Student: The target is the flagellar biosynthesis protein FlgN from Clostridium: MEEKIKQSLKEEIKVLKELLNLLDDQHEFISFKKTFELDKIAIDIEEKCKELAHKEMARRNLIGNTSMKEFIANTKDEELKSVYKEATDLLEEIKLQKDSNDMLIKQVISLTTNMLSILNPDRTPKTYGPYGRR

The starting antibody Fv, with heavy (HC) and light (LC) chains each numbered sequentially, is: VH: QVQLVQSGAEVKKPGASVKVSCKAFGYNFLRDSIHWVRQAPGQGLEWVGWIDPKDGDTRYAQKFQGRVTMTRDTSISTAYMELSRLRSDDTAVYYCARSRISTGVILRSWGQGTMVTVSS VL: DIQMTQSPSSVSASVGDRVTIACQASQYIDDDLNWYQQRPGKAPQLLIYKASTLKSGVPSRFSGSGSGTDFTLTINSLQPEDFATYYCQQGYTDTSTFGGGTKLEIK

Co-folded model of the target and the binder:
Amino acid sequence: MEEKIKQSLKEEIKVLKELLNLLDDQHEFISFKKTFELDKIAIDIEEKCKELAHKEMARRNLIGNTSMKEFIANTKDEELKSVYKEATDLLEEIKLQKDSNDMLIKQVISLTTNMLSILNPDRTPKTYGPYGRR
Amino acid sequence: QVQLVQSGAEVKKPGASVKVSCKAFGYNFLRDSIHWVRQAPGQGLEWVGWIDPKDGDTRYAQKFQGRVTMTRDTSISTAYMELSRLRSDDTAVYYCARSRISTGVILRSWGQGTMVTVSS
Amino acid sequence: DIQMTQSPSSVSASVGDRVTIACQASQYIDDDLNWYQQRPGKAPQLLIYKASTLKSGVPSRFSGSGSGTDFTLTINSLQPEDFATYYCQQGYTDTSTFGGGTKLEIK
């Protein structure tokens, strides 16, 4: 049981690192305003997220009704605890990088909308939020 | 945009010290380590060391241990490399580059380089 | 320290040729091998990371392969802009090391 969970987590960590690398690539494309590359990287990120979801489902099926936090709290396998900590640290890094990328995208969209308002002063105020969502 | 901007060229005499700066733009300075890599004229790339901006932790290549000091000022997003007791074979272009710590060393962005010339 | 042996040290080729550059690590480094391109007078730039993943924006004529100790960079159908020096670098340890470089020259 513990060995199967440890191997599953190691496979998940590899996918998490790949996802983090894609988010770093996306950050560079946003920062250098490479709009044509952003469509491709968005697809690659979505595909990696699906791969991560599959790995998470496989791990969840191995552990059954026990939470990972509870499982780790009760194990004496120090390598398993270390691998779990690495996975959770990577998830936090991914969240921070995704939030940073989302903020940069919002800033680019806001600047573009402001420039369009300057270039076309007849435009009426929009009722949508910054990304057109309600 | 992500950019690393280094200080200008330096000319030094043997025995002196040089301090090169690397200012980061367009990303969270605390998230990535800053690596220093040098290249002597006509030669390959040589890794010098890294600094973690969060806590100032460093690691130096054995060749430079005792002569190199890396520091940072997080308030201005700037890393520094100081090399002391300069010799003529320290003449090189010195680059800074950034790498995310958790993914292994992948030098994603590079500064423009700083030429350091050591001559008598 | 992990030593990186890169071969050949130089190669002469024509536009349209296929070129293969080898990199060997002195010990196991998994797939933690990166490739950089350096044009004359410029800083190096990341080309391939983790042995085989092209950095976004790098042309598909570049490819990387290998794991463990033996790695290969391949350039299919060389273009004029590909004449540069190429370096491998191990990212397996935090005391990273570079290969000696391969200068790709026009024949």
């Amino acid at each position: 049981m513990e060995e199967k969970i440890k191997q599953s987590l190691k496979e998940e960590i590899k996918v998490l690192k790949e996802l983090l690398n894609l988010l770093d690539d996306q950050h560079e494309f946003i920062s250098f305003k490479k709009t044509f590359e952003l469509d491709k990287i968005a697809i690659d990120i979505e595909e990696k997220c699906k791969e991560l979801a599959h790995k998470e489902m496989a791990r969840r099926n191995l552990i059954g009704n026990t939470s990972m936090k509870e499982f780790i709290a009760n194990t004496k396998d120090e390598e398993l605890k270390s691998v779990y900590k690495e996975a959770t640290d990577l998830l936090e890094e991914i969240k921070l990088q995704k939030d940073s990328n989302d903020m940069l995208i919002k800033q680019v969209i806001s600047l573009t909308t402001n420039m369009l308002s300057i270039l076309n002063p007849d435009r009426t105020p929009k009722t949508y939020g910054p990304y057109g969502r309600r | 945009q992500v950019q690393l901007v280094q200080s200008g060229a330096e000319v030094k005499k043997p025995g002196a010290s040089v301090k090169v700066s690397c200012k980061a733009f367009g990303y969270n300075f605390l998230r990535d380590s800053i690596h220093w890599v040098r290249q002597a004229p006509g030669q390959g790339l040589e890794w010098v060391g890294w600094i973690d901006p969060k806590d100032g932790d460093t690691r130096y290549a054995q060749k430079f241990q005792g002569r190199v000091t890396m520091t940072r000022d997080t308030s201005i997003s700037t890393a520094y490399m100081e090399l002391s007791r300069l010799r003529s074979d320290d003449t090189a272009v010195y680059y800074c580059a950034r790498s995310r710590i958790s993914t292994g060393v992948i030098l994603r962005s590079w500064g423009q380089g700083t030429m350091v010339t050591v001559s008598s | 320290d992990i030593q990186m042996t890169q071969s050949p040290s130089s190669v002469s080729a024509s536009v349209g040729d296929r070129v293969t550059i080898a990199c060997q690590a002195s010990q196991y480094i998994d797939d933690d091998l990166n490739w950089y391109q350096q044009r004359p007078g410029k800083a190096p730039q990341l080309l391939i990371y983790k042995a085989s993943t092209l950095k976004s924006g790098v042309p598909s004529r570049f490819s990387g392969s290998g794991s463990g100790t033996d790695f290969t960079l391949t350039i299919n159908s060389l273009q004029p802009e590909d004449f540069a020096t190429y370096y491998c670098q191990q990212g397996y340890t935090d005391t990273s090391t570079f290969g000696g470089g391969t200068k790709l020259e026009i024949k």

Nothing here is measured; all structures and outcomes come from a prediction model.

The first variant has HC G26->A, R31->Y and S102->G. In the parent, G26 grazes target H27, while R31 and S102 hydrogen-bond to target Q97 and E93, respectively. Would this variant hurt the binder's grip?

Tutor: Yes, predicted binding is much weaker, so the parent stays. No reliable pose emerges, and no single mutation can be blamed.

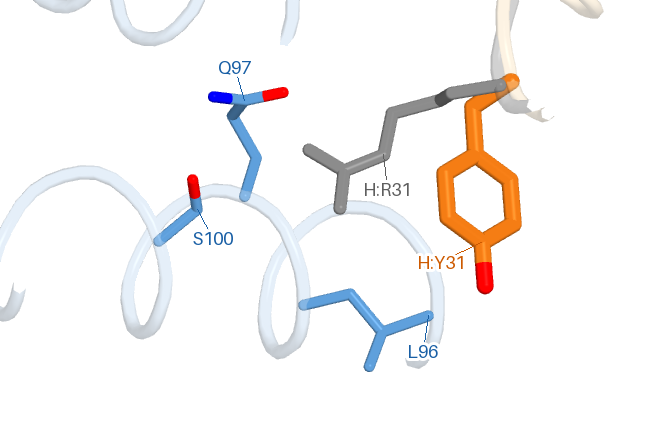
HC R31->Y overlaid on the parent's pose, with the old side chain gray, the new one orange, and target L96, Q97 and S100 blue. Throughout, dashed lines are the polar contacts of just the one model drawn; the description keeps to bonds found in a majority of the models.

Student: HC T103 rests against target L20. Is binding impaired by T103->S?

Tutor: Yes, severely, in the prediction. The new contacts are uncertain. Serine keeps the hydroxyl but lacks threonine's methyl, a group that may help cover the leucine or shape the loop.

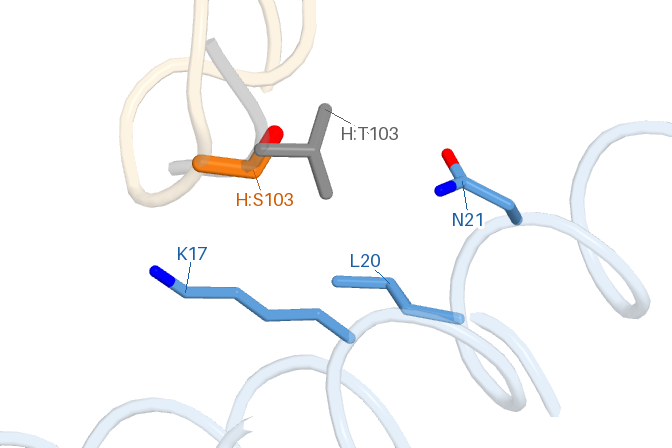
HC T103->S beside target K17, L20 and N21.

Student: HC S102 hydrogen-bonds to target E93. Could S102->L weaken the interaction?

Tutor: Yes, a large loss is expected. The model cannot place this variant securely. Leucine's side chain offers no hydrogen bond, and its bulk may fit poorly.

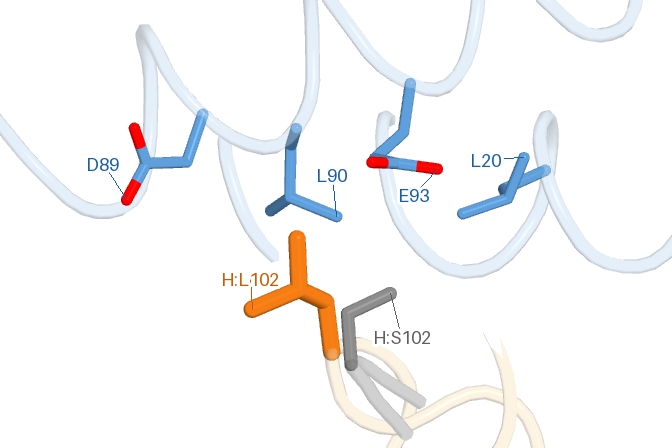
HC S102->L near target L20, L90 and E93.

Student: Does HC S102->R, replacing that same partner of target E93, impair binding?

Tutor: Yes, predicted binding falls sharply, with no dependable pose. Arginine could pair with glutamate in principle, so the lost hydroxyl or the loop's geometry may matter more here than charge.

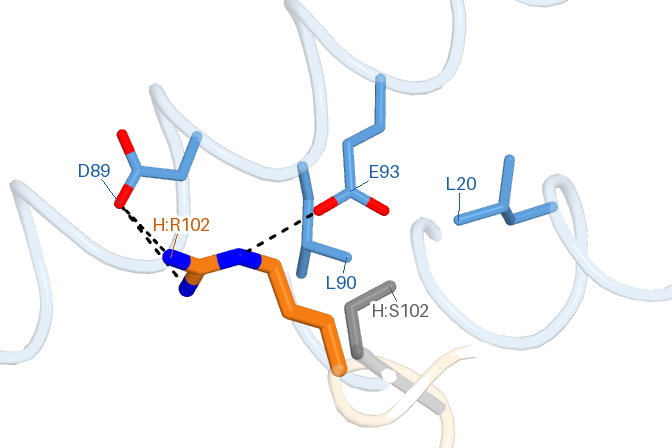
HC S102->R near target D89, L90 and E93.

Student: Next come HC P53->H, HC R108->G and LC K55->R. P53 has no steady contact. R108 hydrogen-bonds to target N21 and forms salt bridges with target D24 and D25, while K55 pairs with target E28. If these were the only differences from the parent, would binding remain the same?

Tutor: No, it is predicted to drop steeply. The pose is unresolved. Losing R108's salt bridges is a plausible cause, though three mutations are mixed together.

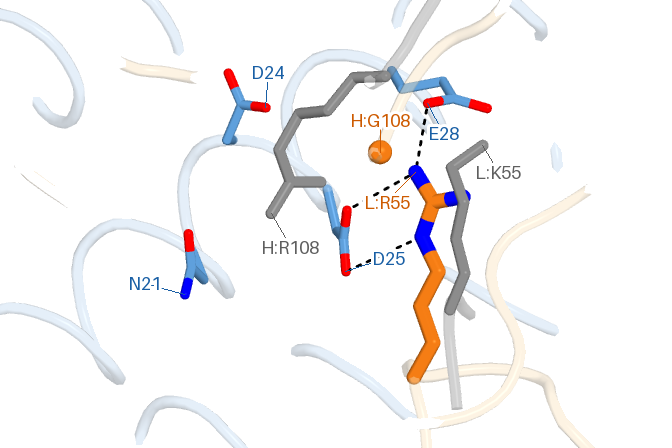
HC R108->G and LC K55->R with target N21, D24, D25 and E28.

Student: HC R100 lies against target L20, forms salt bridges with target D24 and E93, and hydrogen-bonds to target Q97. Would R100->K hurt the grip?

Tutor: Yes, modelled binding is far weaker, without a trustworthy pose. Lysine keeps the charge, but its single amine probably cannot span several partners as arginine's broad guanidinium group does.

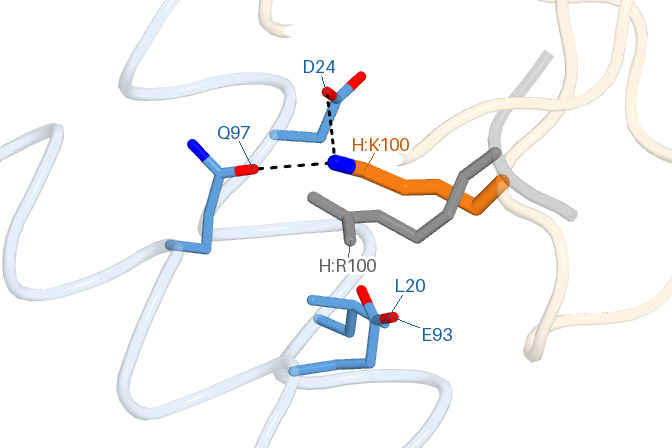
HC R100->K with target L20, D24, E93 and Q97.

Student: Back to HC R108, which engages target N21, D24 and D25. Is binding impaired by R108->G alone?

Tutor: Yes, that suffices for a large predicted loss. The placement is uncertain, but glycine removes a positive charge facing two aspartates and may also loosen CDR-H3.

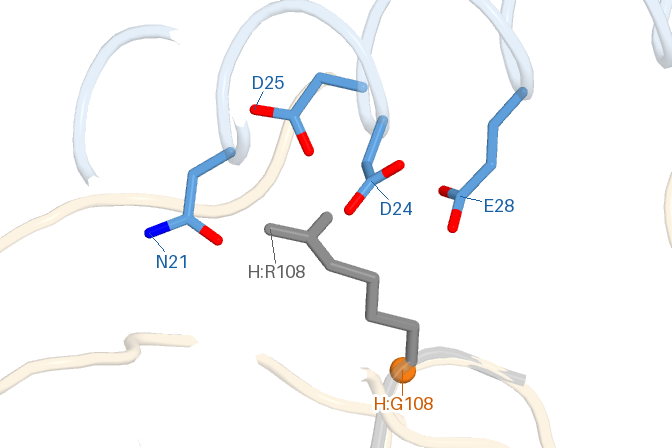
HC R108->G overlaid on the parent's pose, near target N21, D24 and D25.

Student: Take HC R100->L, I106->F and S109->I. R100 links target D24 and E93, while I106 brushes target N21 and S109 brushes target E28. Could these weaken the interaction?

Tutor: Yes, greatly, the model predicts, and it finds no convincing pose. Leucine cannot form those salt bridges, although the two bulkier replacements may contribute.

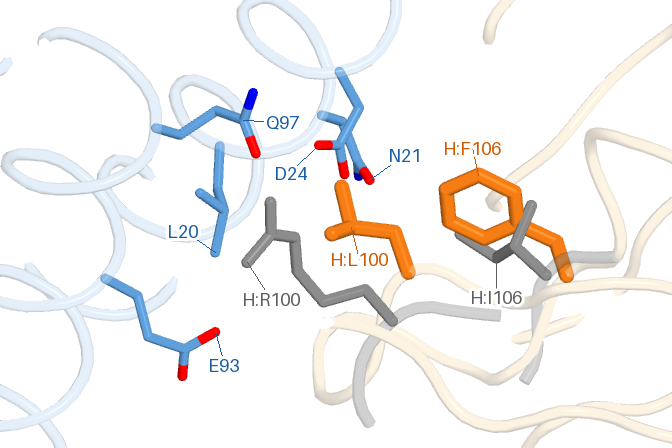
HC R100->L and I106->F overlaid on the parent's pose, near target N21, D24 and E93.

Student: HC T103 touches target L20, HC R108 pairs with target D24 and D25, and LC S56 sits against target D25 and F29. Does combining T103->F, R108->Y and S56->I impair binding?

Tutor: Yes, computed binding is much poorer. Without a settled pose, crowding by the new groups and loss of positive charge are only possible explanations.

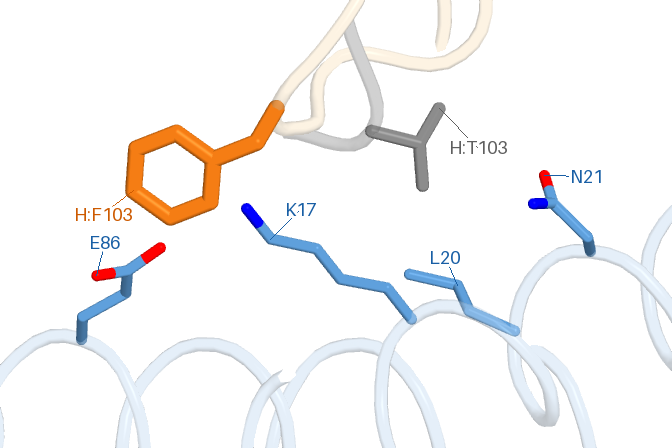
HC T103->F overlaid on the parent's pose, near target K17, L20 and N21.

Student: HC Y27 has no steady contact, HC R31 bonds to target Q97, and HC R98 pairs with target E28. With only Y27->S, R31->L and R98->V, would binding remain the same?

Tutor: No, it is predicted to decrease greatly, and the new contacts are unclear. Valine forfeits a salt bridge, and removing the tyrosine might unsettle CDR-H1.

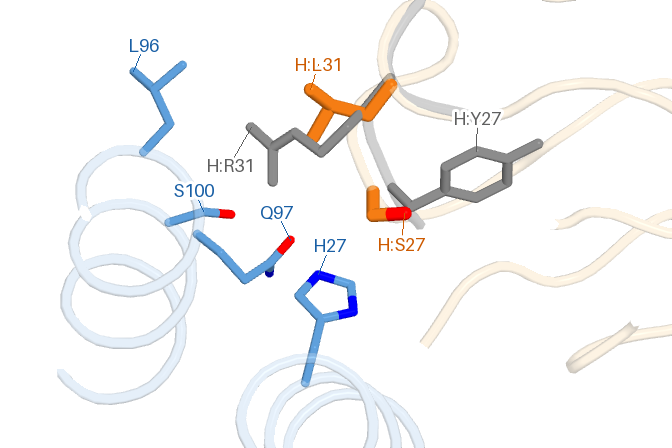
HC R31->L and Y27->S overlaid on the parent's pose, near target H27, L96 and Q97.

Student: Consider HC Y27->D, HC R31->H and LC Y49->F. Y27 lacks a steady partner and R31 bonds to target Q97. Y49, in the framework, lies against target N21 and hydrogen-bonds to target D25. Would this variant hurt the grip?

Tutor: Yes, badly, according to the prediction, which gives no secure pose. Phenylalanine lacks the bonding hydroxyl, and an added aspartate may suit this acidic surface poorly.

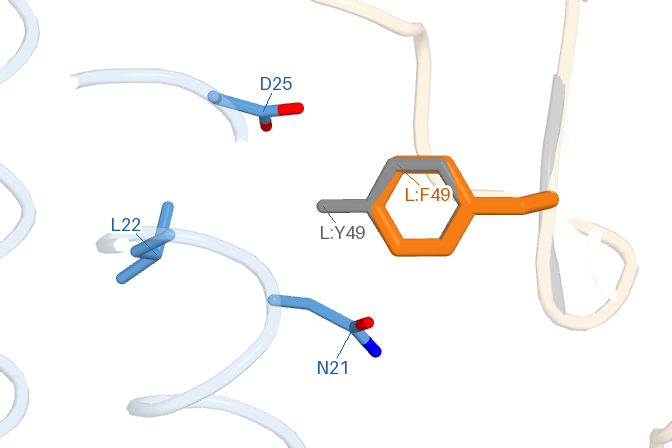
LC Y49->F overlaid on the parent's pose, near target N21, L22 and D25.

Student: HC R100 and S102 both engage target E93, and HC T103 meets target L20. Is binding impaired by R100->L, S102->K and T103->V together?

Tutor: Yes, predicted binding is far worse, so the starting design remains the parent. The pose is doubtful, but a nearby lysine apparently cannot replace the arginine's network in this combination.

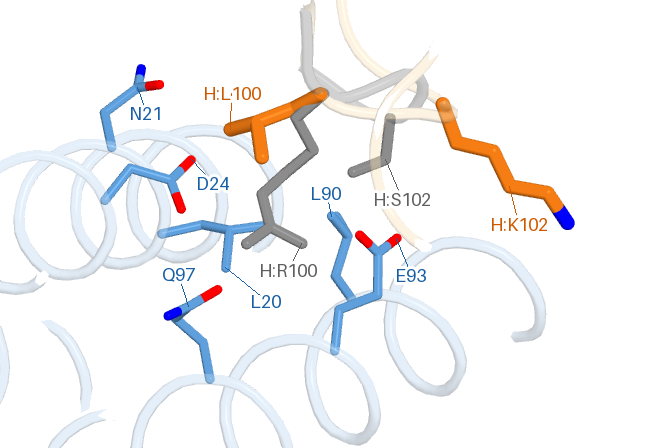
HC R100->L and S102->K overlaid on the parent's pose, near target L20, D24 and E93.

Student: HC V105, in CDR-H3, makes no lasting target contact. Could V105->S weaken the interaction?

Tutor: Unlikely; it is expected to strengthen it, and this variant becomes the parent. Serine makes no lasting contact either, so contacts don't explain the gain.

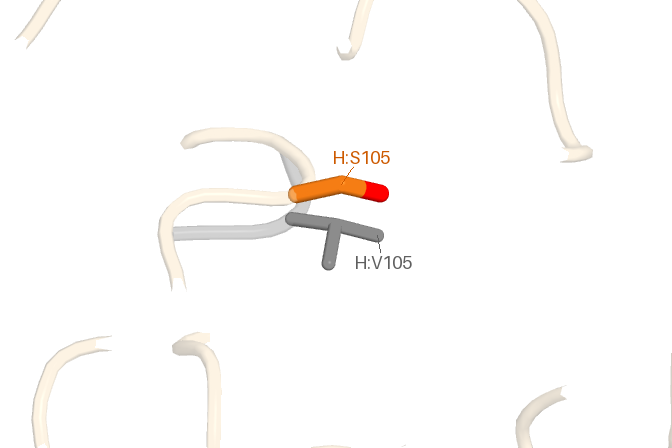
HC V105->S, with no target residue close enough to draw.

Student: HC R31, in CDR-H1, hydrogen-bonds to target Q97. Does R31->F impair binding?

Tutor: No, it improves predicted binding and is carried forward. The ring lies against target L96, Q97 and S100. LC Y49 gains packing against target D25, while target N21 loses its packing with HC T103 and its hydrogen bond with HC R108. Burying the leucine's nonpolar surface may outweigh those losses. Tyrosine, leucine and histidine appear here only alongside other mutations, so their own effects are unknown.

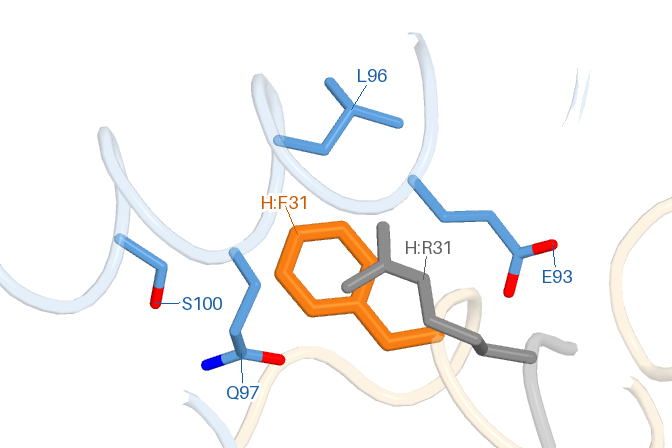
HC R31->F with target E93, L96, Q97 and S100.

Student: HC S102 still hydrogen-bonds to target E93. If S102->A were the only difference from this parent, would binding remain the same?

Tutor: No, it is predicted to fall sharply, and the parent stays. Alanine only skims target K17, L90 and E93, and HC R108 loses a salt bridge with target E28. Since alanine adds no bulk, the hydroxyl seems to matter in this loop.

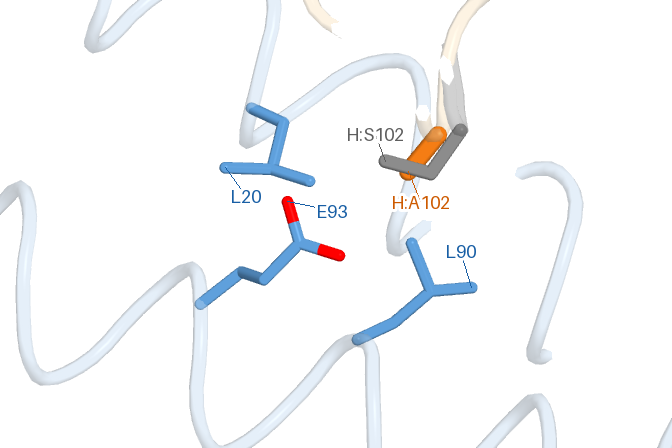
HC S102->A near target L20, L90 and E93.

Student: Now take HC S99->I, S102->A and I106->G. S99 has no steady contact, S102 bonds to target E93, and I106 grazes target N21. Would this variant hurt the grip?

Tutor: No, the predicted grip improves, making it the new parent. I99 and G106 have no steady contacts, and A102 again only skims the surface. However, target N21 gains packing from HC T103 and a hydrogen bond from HC S105. HC F31 shifts from target Q97 and S100 to E93, and HC R98 loses its salt bridge with target E28. The two accompanying mutations may reshape the loop enough to offset the missing hydroxyl, but neither can be credited alone.

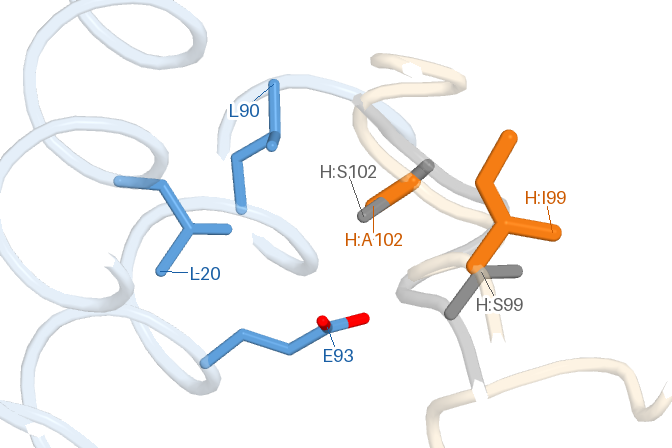
HC S102->A and S99->I with target L20, L90 and E93.

Student: Which design is best overall?

Tutor: The one carrying HC R31->F, S99->I, S102->A, V105->S and I106->G. It is predicted to bind far better than the start, with moderate confidence in its interface. Its sequence is: VH: QVQLVQSGAEVKKPGASVKVSCKAFGYNFLFDSIHWVRQAPGQGLEWVGWIDPKDGDTRYAQKFQGRVTMTRDTSISTAYMELSRLRSDDTAVYYCARIRIATGSGLRSWGQGTMVTVSS VL: DIQMTQSPSSVSASVGDRVTIACQASQYIDDDLNWYQQRPGKAPQLLIYKASTLKSGVPSRFSGSGSGTDFTLTINSLQPEDFATYYCQQGYTDTSTFGGGTKLEIK

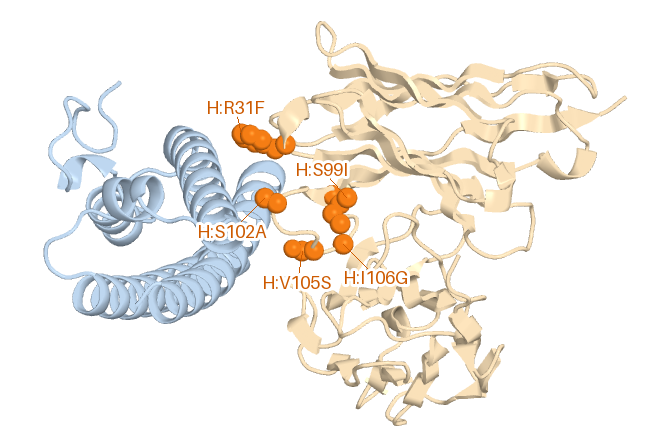
The final complex, with the target pale blue, the binder pale orange, and side chains that differ from the start as orange spheres.

Student: What does this target want from a binder?

Tutor: The predictions favor positive charges facing its acidic helices, with nonpolar packing alongside. That means arginine at HC 100 spanning target D24 and E93, arginine at HC 108 by target D24 and D25, threonine at HC 103 against target L20 and N21, and phenylalanine at HC 31 against target L96. Serine is favored over valine at HC 105, near target N21. LC Y49, K55 and S56 contact target N21, E28 and D25, respectively, though none is tested alone.

The predictions disfavor removing either arginine, even by the conservative HC R100->K, as well as trimming HC T103 to serine or putting bulky residues at HC 102. Alanine at HC 102 is favored only in the company of HC I99 and G106, so mutations in this loop need judging in context.